Mutating a minibinder against CutA

The starting design is a 70-residue minibinder that lays two helices against a mostly helical patch of its target, the divalent-cation tolerance protein CutA from Tsuneonella.

Target sequence: MSLGAPALIWTPVDTAENARNLAISIVGSGLAACANVIGPIESHFVWKGAMQRSEEYGVLIKLDARTLDAAVAMVEELHVYDVPVVIGWRADSAPPATLAFLAYGLD

Starting design: SILEEEIKIVRALLIFIVEVILTLKEKLKKKDSENEEEIEEGYEIARKILKILAKINVELLEKQMEEQNN

Folding the sequences together gives this model.
């Protein structure tokens, strides 16, 4: 019996090409069911006390929580940034068809 | 097919090397000073292997997509 739970990973990347390559890698590994490349996005952050703005592309990864830690590690290690923002979390709810899709290939 | 088998092998290796990376990162958090240099070297090698396997995986998957379209 699998009581899978939905999970997500968000990470911004500098270009659409790098975002696409990351998405292909994580989905192709089997650690995640799918990934969306979203962009361009406008990023705002403080660095060394000054407001910065940049154009980035987000990768939204959808997966079964059983592989969340491994997928976060893979995303971090394959990321083009030296210190990327990679945030993973478990979601509270999804319909049974979505849960089955996310868990496909894990059982 | 030969291509399908190659994809399965590379996926297994990717998952394996990610688990090695997770294990090595946990050991580095525990600050085992007697083996820290060796663990750091192993971690860097594992990261390089992961990047190579990821590139191979993308190439194999793109080839599979091309064969399905032919």
């Amino acid at each position: 019996m699998s009581l899978g739970a939905p999970a997500l990973i968000w990470t911004p990347v500098d270009t659409a090409e790098n975002a696409r390559n990351l998405a292909i890698s994580i989905v192709g590994s089997g650690l995640a069911a799918c990934a969306n490349v979203i962009g361009p996005i406008e990023s705002h952050f403080v660095w060394k006390g000054a407001m910065q703005r940049s154009e980035e592309y987000g990768v939204l990864i959808k997966l079964d929580a059983r592989t969340l830690d491994a997928a976060v590690a893979m995303v971090e290690e394959l990321h083009v940034y030296d210190v990327p923002v990679v945030i993973g979390w478990r979601a509270d709810s999804a319909p049974p068809a979505t849960l089955a899709f996310l868990a496909y290939g894990l059982d | 097919s030969i291509l399908e088998e190659e994809i399965k092998i590379v996926r297994a290796l990717l998952i394996f090397i990610v688990e090695v990376i997770l294990t090595l990162k946990e050991k580095l958090k525990k600050k085992d000073s007697e083996n820290e240099e060796e663990i750091e070297e192993g971690y860097e090698i594992a990261r390089k292997i992961l990047k190579i396997l990821a590139k191979i995986n993308v190439e194999l998957l793109e080839k599979q997509m091309e064969e399905q379209n032919n």

All structures and binding changes here are computed predictions, not measurements.

The binder's first helix runs from target Gly28, Ser29 and Leu31 across Ala70, Ala73 and Met74 to the acidic pair Glu76 and Glu77. Its second helix returns past target Glu77 and Leu78 to Ile24, Ser25 and Gly28. Every mutation is in the binder, and each variant is built on and compared with the baseline, the best design so far.

1. Binder Leu22 rests on target Ala70 and Ala73, and binder Leu61 on target Gly28. What does mutating leucine 22 to phenylalanine and leucine 61 to histidine do to affinity? Result: Predicted affinity falls sharply. No reliable bound arrangement emerges. The rings may fit poorly against these small residues, but neither mutation is tested alone.

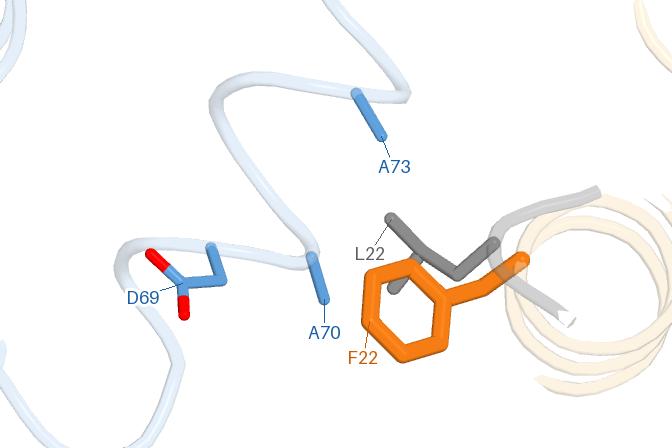
Leucine 22 to phenylalanine, with the old side chain gray, the new one orange, and target Asp69, Ala70 and Ala73 blue. In every panel, a dashed line is a polar contact in that particular model; the text follows the consensus of the predictions, so the two can differ.

2. Binder Leu14 touches target Ser29 and Met74, while binder Lys51 only grazes target Glu77 and Leu78. True or false: leucine 14 to alanine with lysine 51 to aspartate costs binding? Result: True, and the predicted loss is large. The binder's placement becomes uncertain. Alanine may leave a hollow, and aspartate may repel target Glu77.

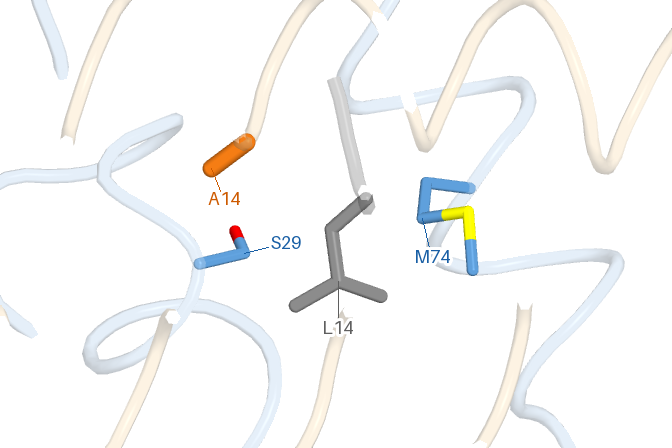
Leucine 14 to alanine, beside target Ser29 and Met74.

3. Binder Val18 sits against target Ala70 and Met74, and binder Tyr43 hydrogen-bonds to target Glu77. How would valine 18 to tryptophan with tyrosine 43 to lysine change the interaction? Result: It is predicted to weaken greatly. With no dependable complex to inspect, crowding by tryptophan and loss of the tyrosine contact are both plausible causes.

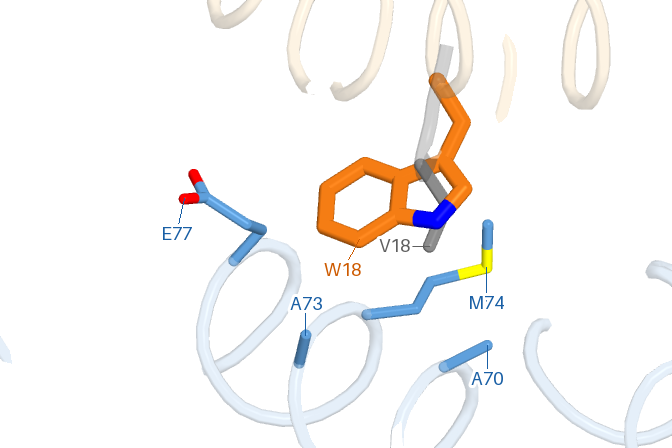
Valine 18 to tryptophan, among target Ala70, Ala73, Met74 and Glu77.

4. Binder Val18 meets target Ala70 and Met74, and binder Ile21 leans on target Glu77. Is valine 18 to isoleucine with isoleucine 21 to valine positive, negative or null for affinity? Result: Most likely null in the prediction, so the baseline stays. Ile18 touches target Ala73 and Met74, and Val21 still reaches target Glu77. A few contacts shift elsewhere, but these similar branched side chains seem tolerated together.

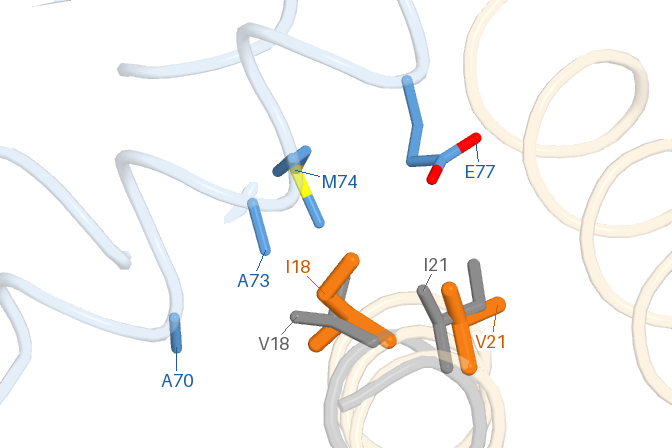
Valine 18 to isoleucine and isoleucine 21 to valine, with target Ala70, Ala73, Met74 and Glu77.

5. Binder Leu50 nestles among target Met74, Glu77 and Leu78. Is leucine 50 to phenylalanine worth pursuing for binding? Result: No, it is predicted to bind worse. The variant has no convincing docked position, perhaps because a rigid ring cannot fit where leucine does.

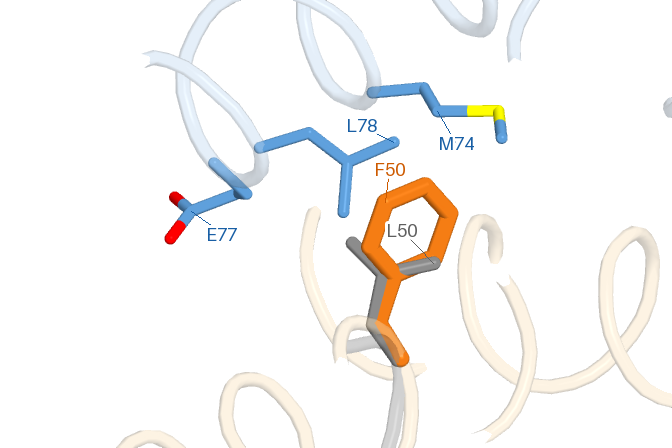
Leucine 50 to phenylalanine, overlaid on the baseline's pose beside target Met74, Glu77 and Leu78.

6. Binder Asn57 hydrogen-bonds to the backbone of target Gly28. What does asparagine 57 to methionine do to affinity? Result: Predicted affinity rises greatly, and this variant becomes the baseline. Met57 lies against target Gly28, while binder Leu61 moves from that glycine to target Ile24. Glycine leaves its helix backbone exposed, and covering it with a flexible nonpolar side chain is probably worth more than the lost hydrogen bond.

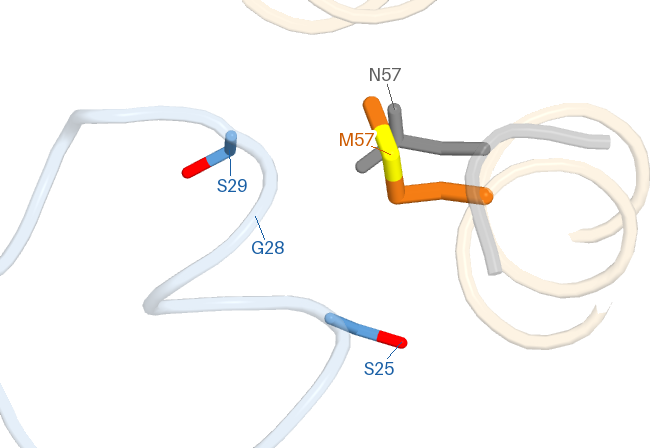
Asparagine 57 to methionine, facing target Ser25, Gly28 and Ser29.

7. Binder Lys25 forms salt bridges with target Glu76 and Glu77, and binder Ala54 touches target Leu78. True or false: lysine 25 to histidine with alanine 54 to leucine costs binding? Result: True, predicted binding drops steeply. No trustworthy complex is found. Histidine, shorter and mostly neutral, probably cannot keep the salt bridges, and leucine may overfill alanine's space.

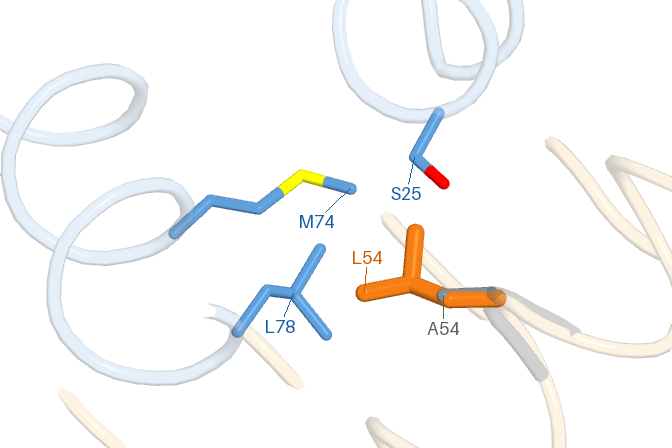
Alanine 54 to leucine, overlaid on the baseline's pose beside target Ser25, Met74 and Leu78.

8. Binder Leu22 covers target Ala70 and Ala73. How would leucine 22 to glutamate change the interaction? Result: The modelled interaction becomes much weaker. Glu22 keeps contact with target Ala73 but sits near target Glu77, and binder Val18 and Tyr43 each lose some packing. Charge repulsion and reduced nonpolar cover are the likely reasons.

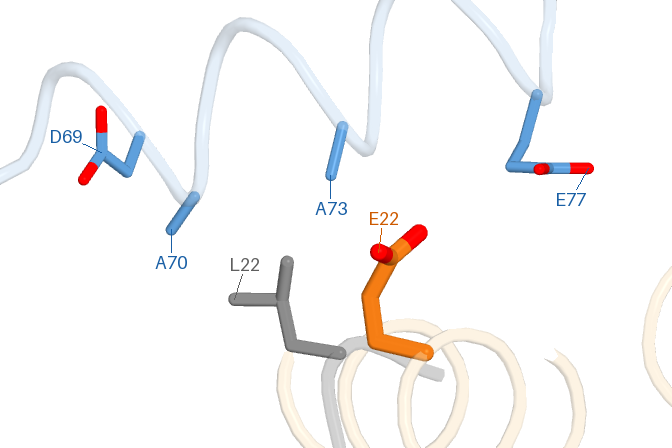
Leucine 22 to glutamate, with target Asp69, Ala70, Ala73 and Glu77.

9. Binder Arg11 hydrogen-bonds to the target's Gly28 backbone and touches its Ser29, while binder Leu14 meets target Ser29 and Met74. Is arginine 11 to glycine with leucine 14 to histidine positive, negative or null? Result: Strongly negative for predicted affinity. Gly11 hardly reaches the target, although His14 keeps leucine's partners. Glycine may also loosen the helix, and polar histidine may suit target Met74 poorly.

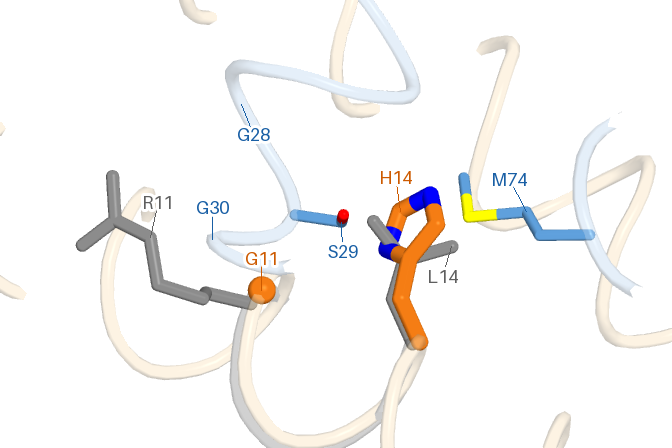
Arginine 11 to glycine and leucine 14 to histidine, near target Gly28, Ser29, Gly30 and Met74.

10. Binder Leu50 contacts target Met74, Glu77 and Leu78. Is leucine 50 to tryptophan worth pursuing? Result: No, it is predicted to bind far worse. The binder cannot be placed with confidence. Together with the phenylalanine variant, this suggests a site too tight for aromatic rings.

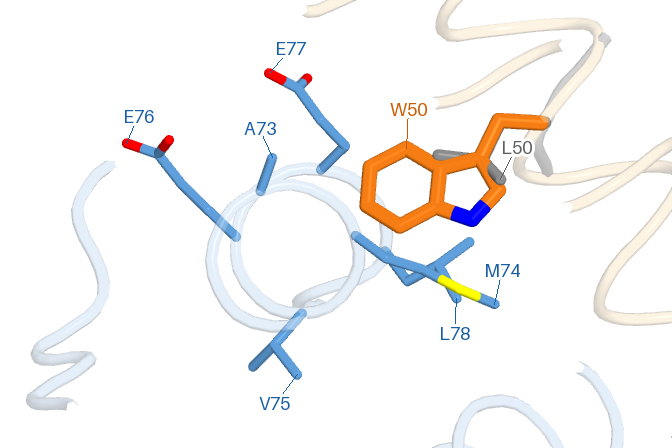
Leucine 50 to tryptophan, overlaid on the baseline's pose along target Ala73 through Leu78.

11. Binder Arg11 engages target Gly28 and Ser29, and binder Leu14 spans target Ser29 and Met74. What does arginine 11 to serine with leucine 14 to methionine do to affinity? Result: It raises predicted affinity, and both mutations join Met57 in the baseline. Ser11 touches target Ser29 and hydrogen-bonds to its backbone. Met14 keeps leucine's partners and adds target Ser25, while binder Val18 shifts from target Ala70 to Ala73. A short polar residue beside a longer, flexible nonpolar one may fit more closely, though the credit cannot be divided.

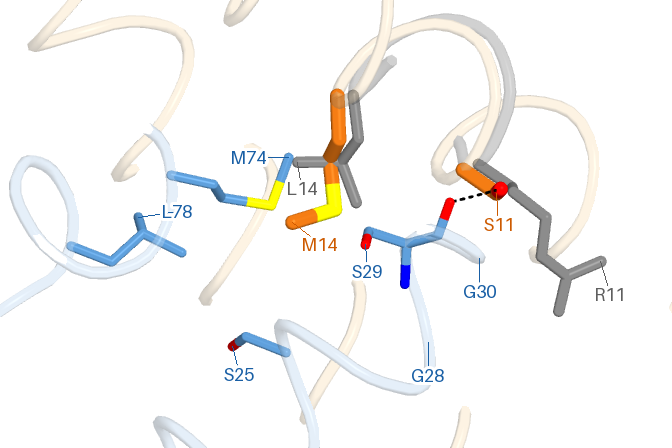
Arginine 11 to serine and leucine 14 to methionine, with target residues including Ser25, Gly28, Ser29 and Met74.

12. Binder Val18 now rests on target Ala73 and Met74. True or false: valine 18 to tyrosine costs binding? Result: True, the computed loss is large. Tyr18 keeps both partners, but binder Met14 loses target Ser25 and Met74, and binder Leu22 loses target Ala73. The ring seems to prop its neighbours away from the surface.

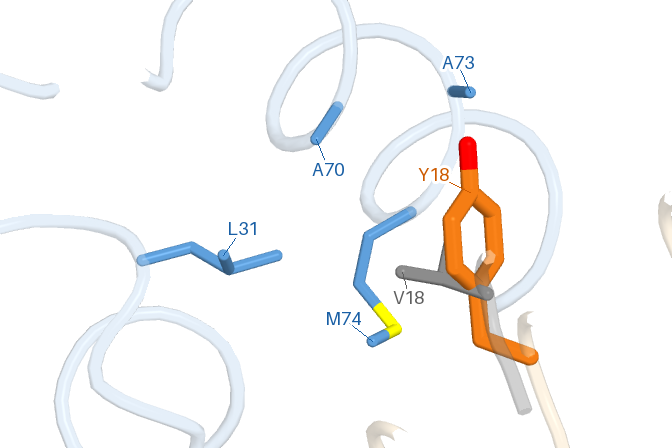
Valine 18 to tyrosine, among target Leu31, Ala70, Ala73 and Met74.

13. Binder Ser33 lies in a loop, without lasting contact with the target. How would serine 33 to glycine change the interaction? Result: It likely wouldn't, according to the prediction, and the baseline stays. Gly33 is also off the interface, which probably explains the indifference.

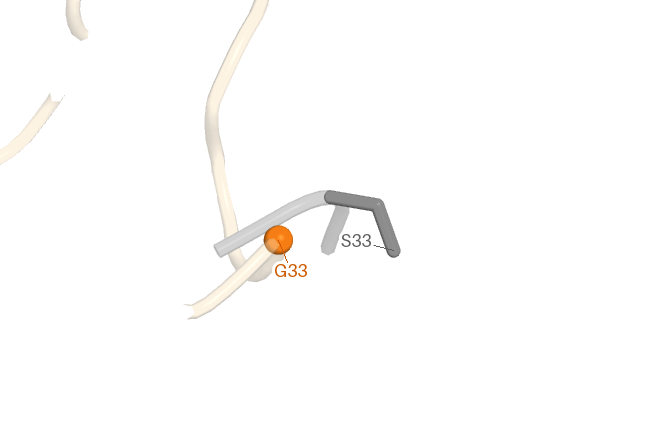
Serine 33 to glycine, with no target residue near enough to draw.

14. Binder Ile15 touches Leu31 in a target loop. Is isoleucine 15 to valine positive, negative or null? Result: Most likely null for predicted affinity, so Ile15 remains. Val15 still reaches target Leu31, suggesting that isoleucine's extra carbon adds little.

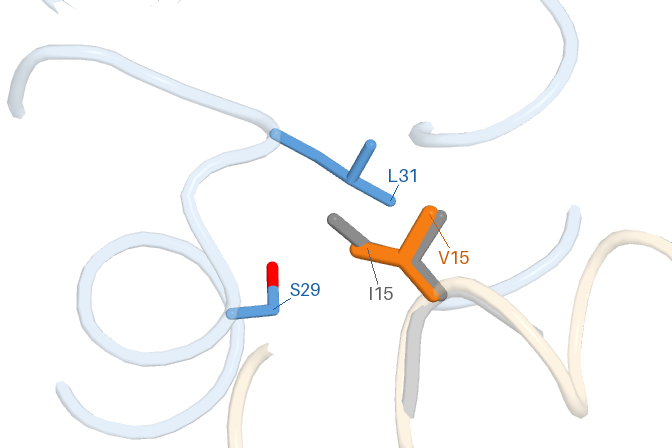
Isoleucine 15 to valine, beside target Ser29 and Leu31.

15. Binder Ser11 hydrogen-bonds to the target's Ser29 backbone, and binder Tyr43 to target Glu77. Is serine 11 to asparagine with tyrosine 43 to glutamate worth pursuing? Result: No, expected binding is much weaker. Asn11 bonds to the backbone of both target Gly28 and Ser29, but Glu43 puts negative charge beside target Glu77. Binder Lys25 also loses its salt bridge to target Glu76, and binder Met14 loses target Ser25. Repulsion is the likelier cause, although the pair does not isolate it.

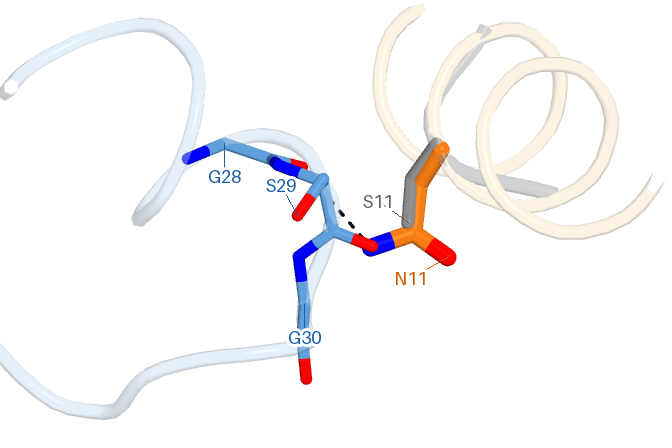
Serine 11 to asparagine, near target Gly28, Ser29 and Gly30.

16. Binder Val18 contacts target Ala73 and Met74, and binder Leu50 contacts target Met74, Glu77 and Leu78. What does valine 18 to alanine with leucine 50 to isoleucine do to affinity? Result: It lowers predicted affinity. Ala18 loses target Ala73 and Ile50 loses target Glu77, while binder Leu22 picks up target Asp69. Thinner central packing, from either mutation or both, may be responsible.

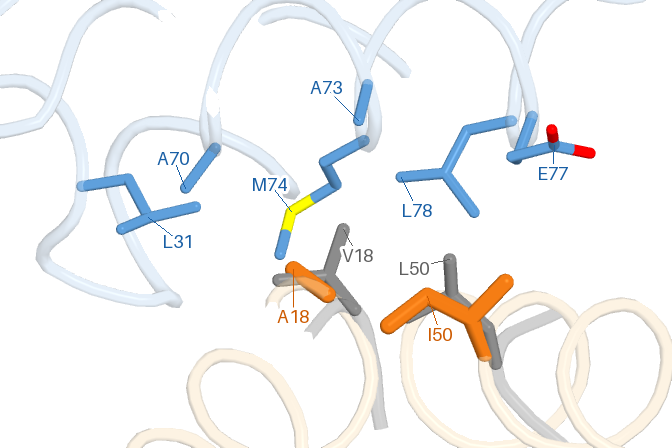
Valine 18 to alanine and leucine 50 to isoleucine, with target residues including Ala73, Met74, Glu77 and Leu78.

17. Binder Met57 covers target Gly28. True or false: methionine 57 to phenylalanine costs binding? Result: True, predicted binding falls a long way. Phe57 reaches target Ser25, Gly28 and Ser29, but binder Met14 loses both serines and binder Ser11 loses its packing against target Ser29. The ring appears to gain contacts by displacing those of the first helix.

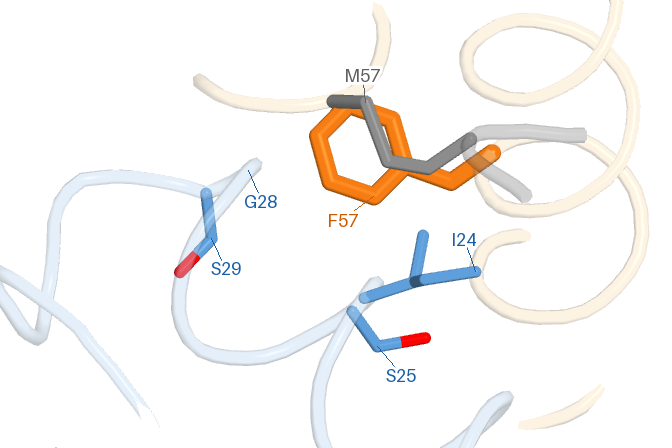
Methionine 57 to phenylalanine, facing target Ile24, Ser25, Gly28 and Ser29.

18. Binder Glu62 only brushes target Asn21 and Ile24. How would glutamate 62 to glutamine change the interaction? Result: No meaningful change is predicted, and the baseline stays. Gln62 makes no consistent target contact, so charge at this edge seems to matter little.

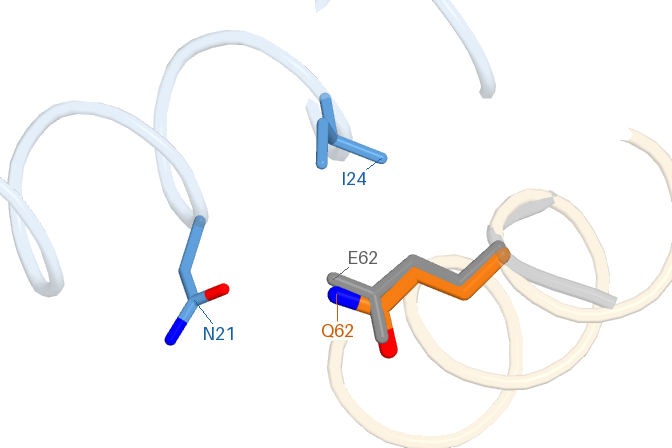
Glutamate 62 to glutamine, near target Asn21 and Ile24.

19. Binder Arg47 lies against target Glu77 in a salt bridge, and binder Lys51 skims target Glu77 and Leu78. Is arginine 47 to phenylalanine with lysine 51 to glutamate positive, negative or null? Result: Strongly negative for predicted affinity. The bound arrangement is unresolved, but removing two positive charges and adding a negative one near target Glu77 is a plausible cause.

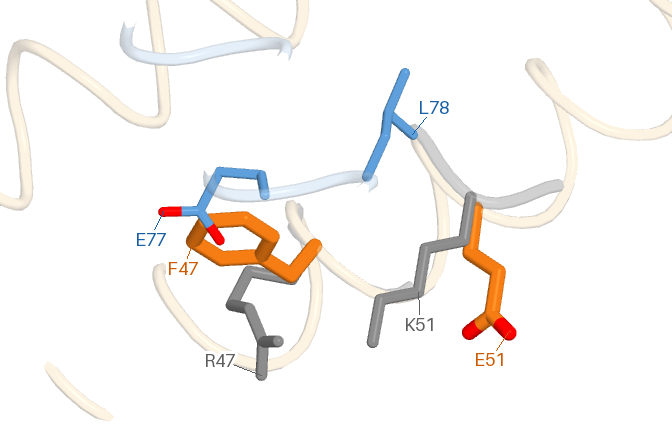
Arginine 47 to phenylalanine and lysine 51 to glutamate, overlaid on the baseline's pose beside target Glu77 and Leu78.

The best design overall carries arginine 11 to serine, leucine 14 to methionine and asparagine 57 to methionine. It is predicted to bind far better than the starting design, with a confidently modelled interface.

Final design: SILEEEIKIVSALMIFIVEVILTLKEKLKKKDSENEEEIEEGYEIARKILKILAKIMVELLEKQMEEQNN

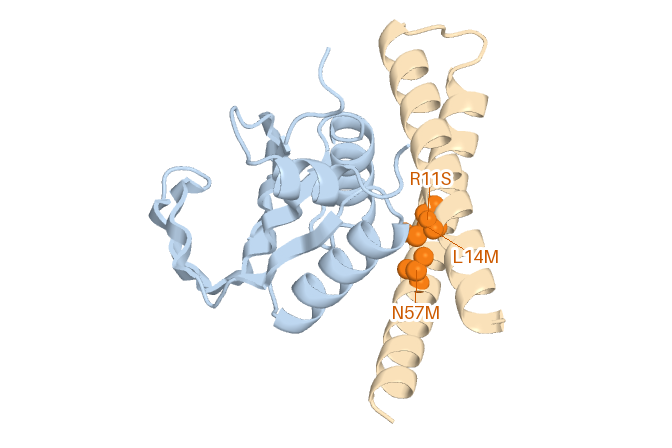
The final complex, with the target pale blue, the binder pale orange, and side chains that differ from the start as orange spheres.

So what does CutA want from a binder? Around target Ala73, Met74 and Leu78, the predictions favor modestly sized aliphatic side chains: valine or perhaps isoleucine at binder position 18, and leucine at 22 and 50. Over target Ser25, Gly28 and Ser29, they favor flexible methionine at binder position 57, the clearest single gain, and the pairing of Ser11 with Met14. Against target Leu31, either isoleucine or valine serves at binder position 15.

Near target Glu76 and Glu77, the predictions favor keeping the binder's positive Lys25 and Arg47 and its hydrogen-bonding Tyr43, though each is changed only alongside another mutation. They argue against acidic residues near those glutamates, and against aromatic rings at binder positions 18, 50 and 57, where extra bulk appears to disturb more packing than it adds.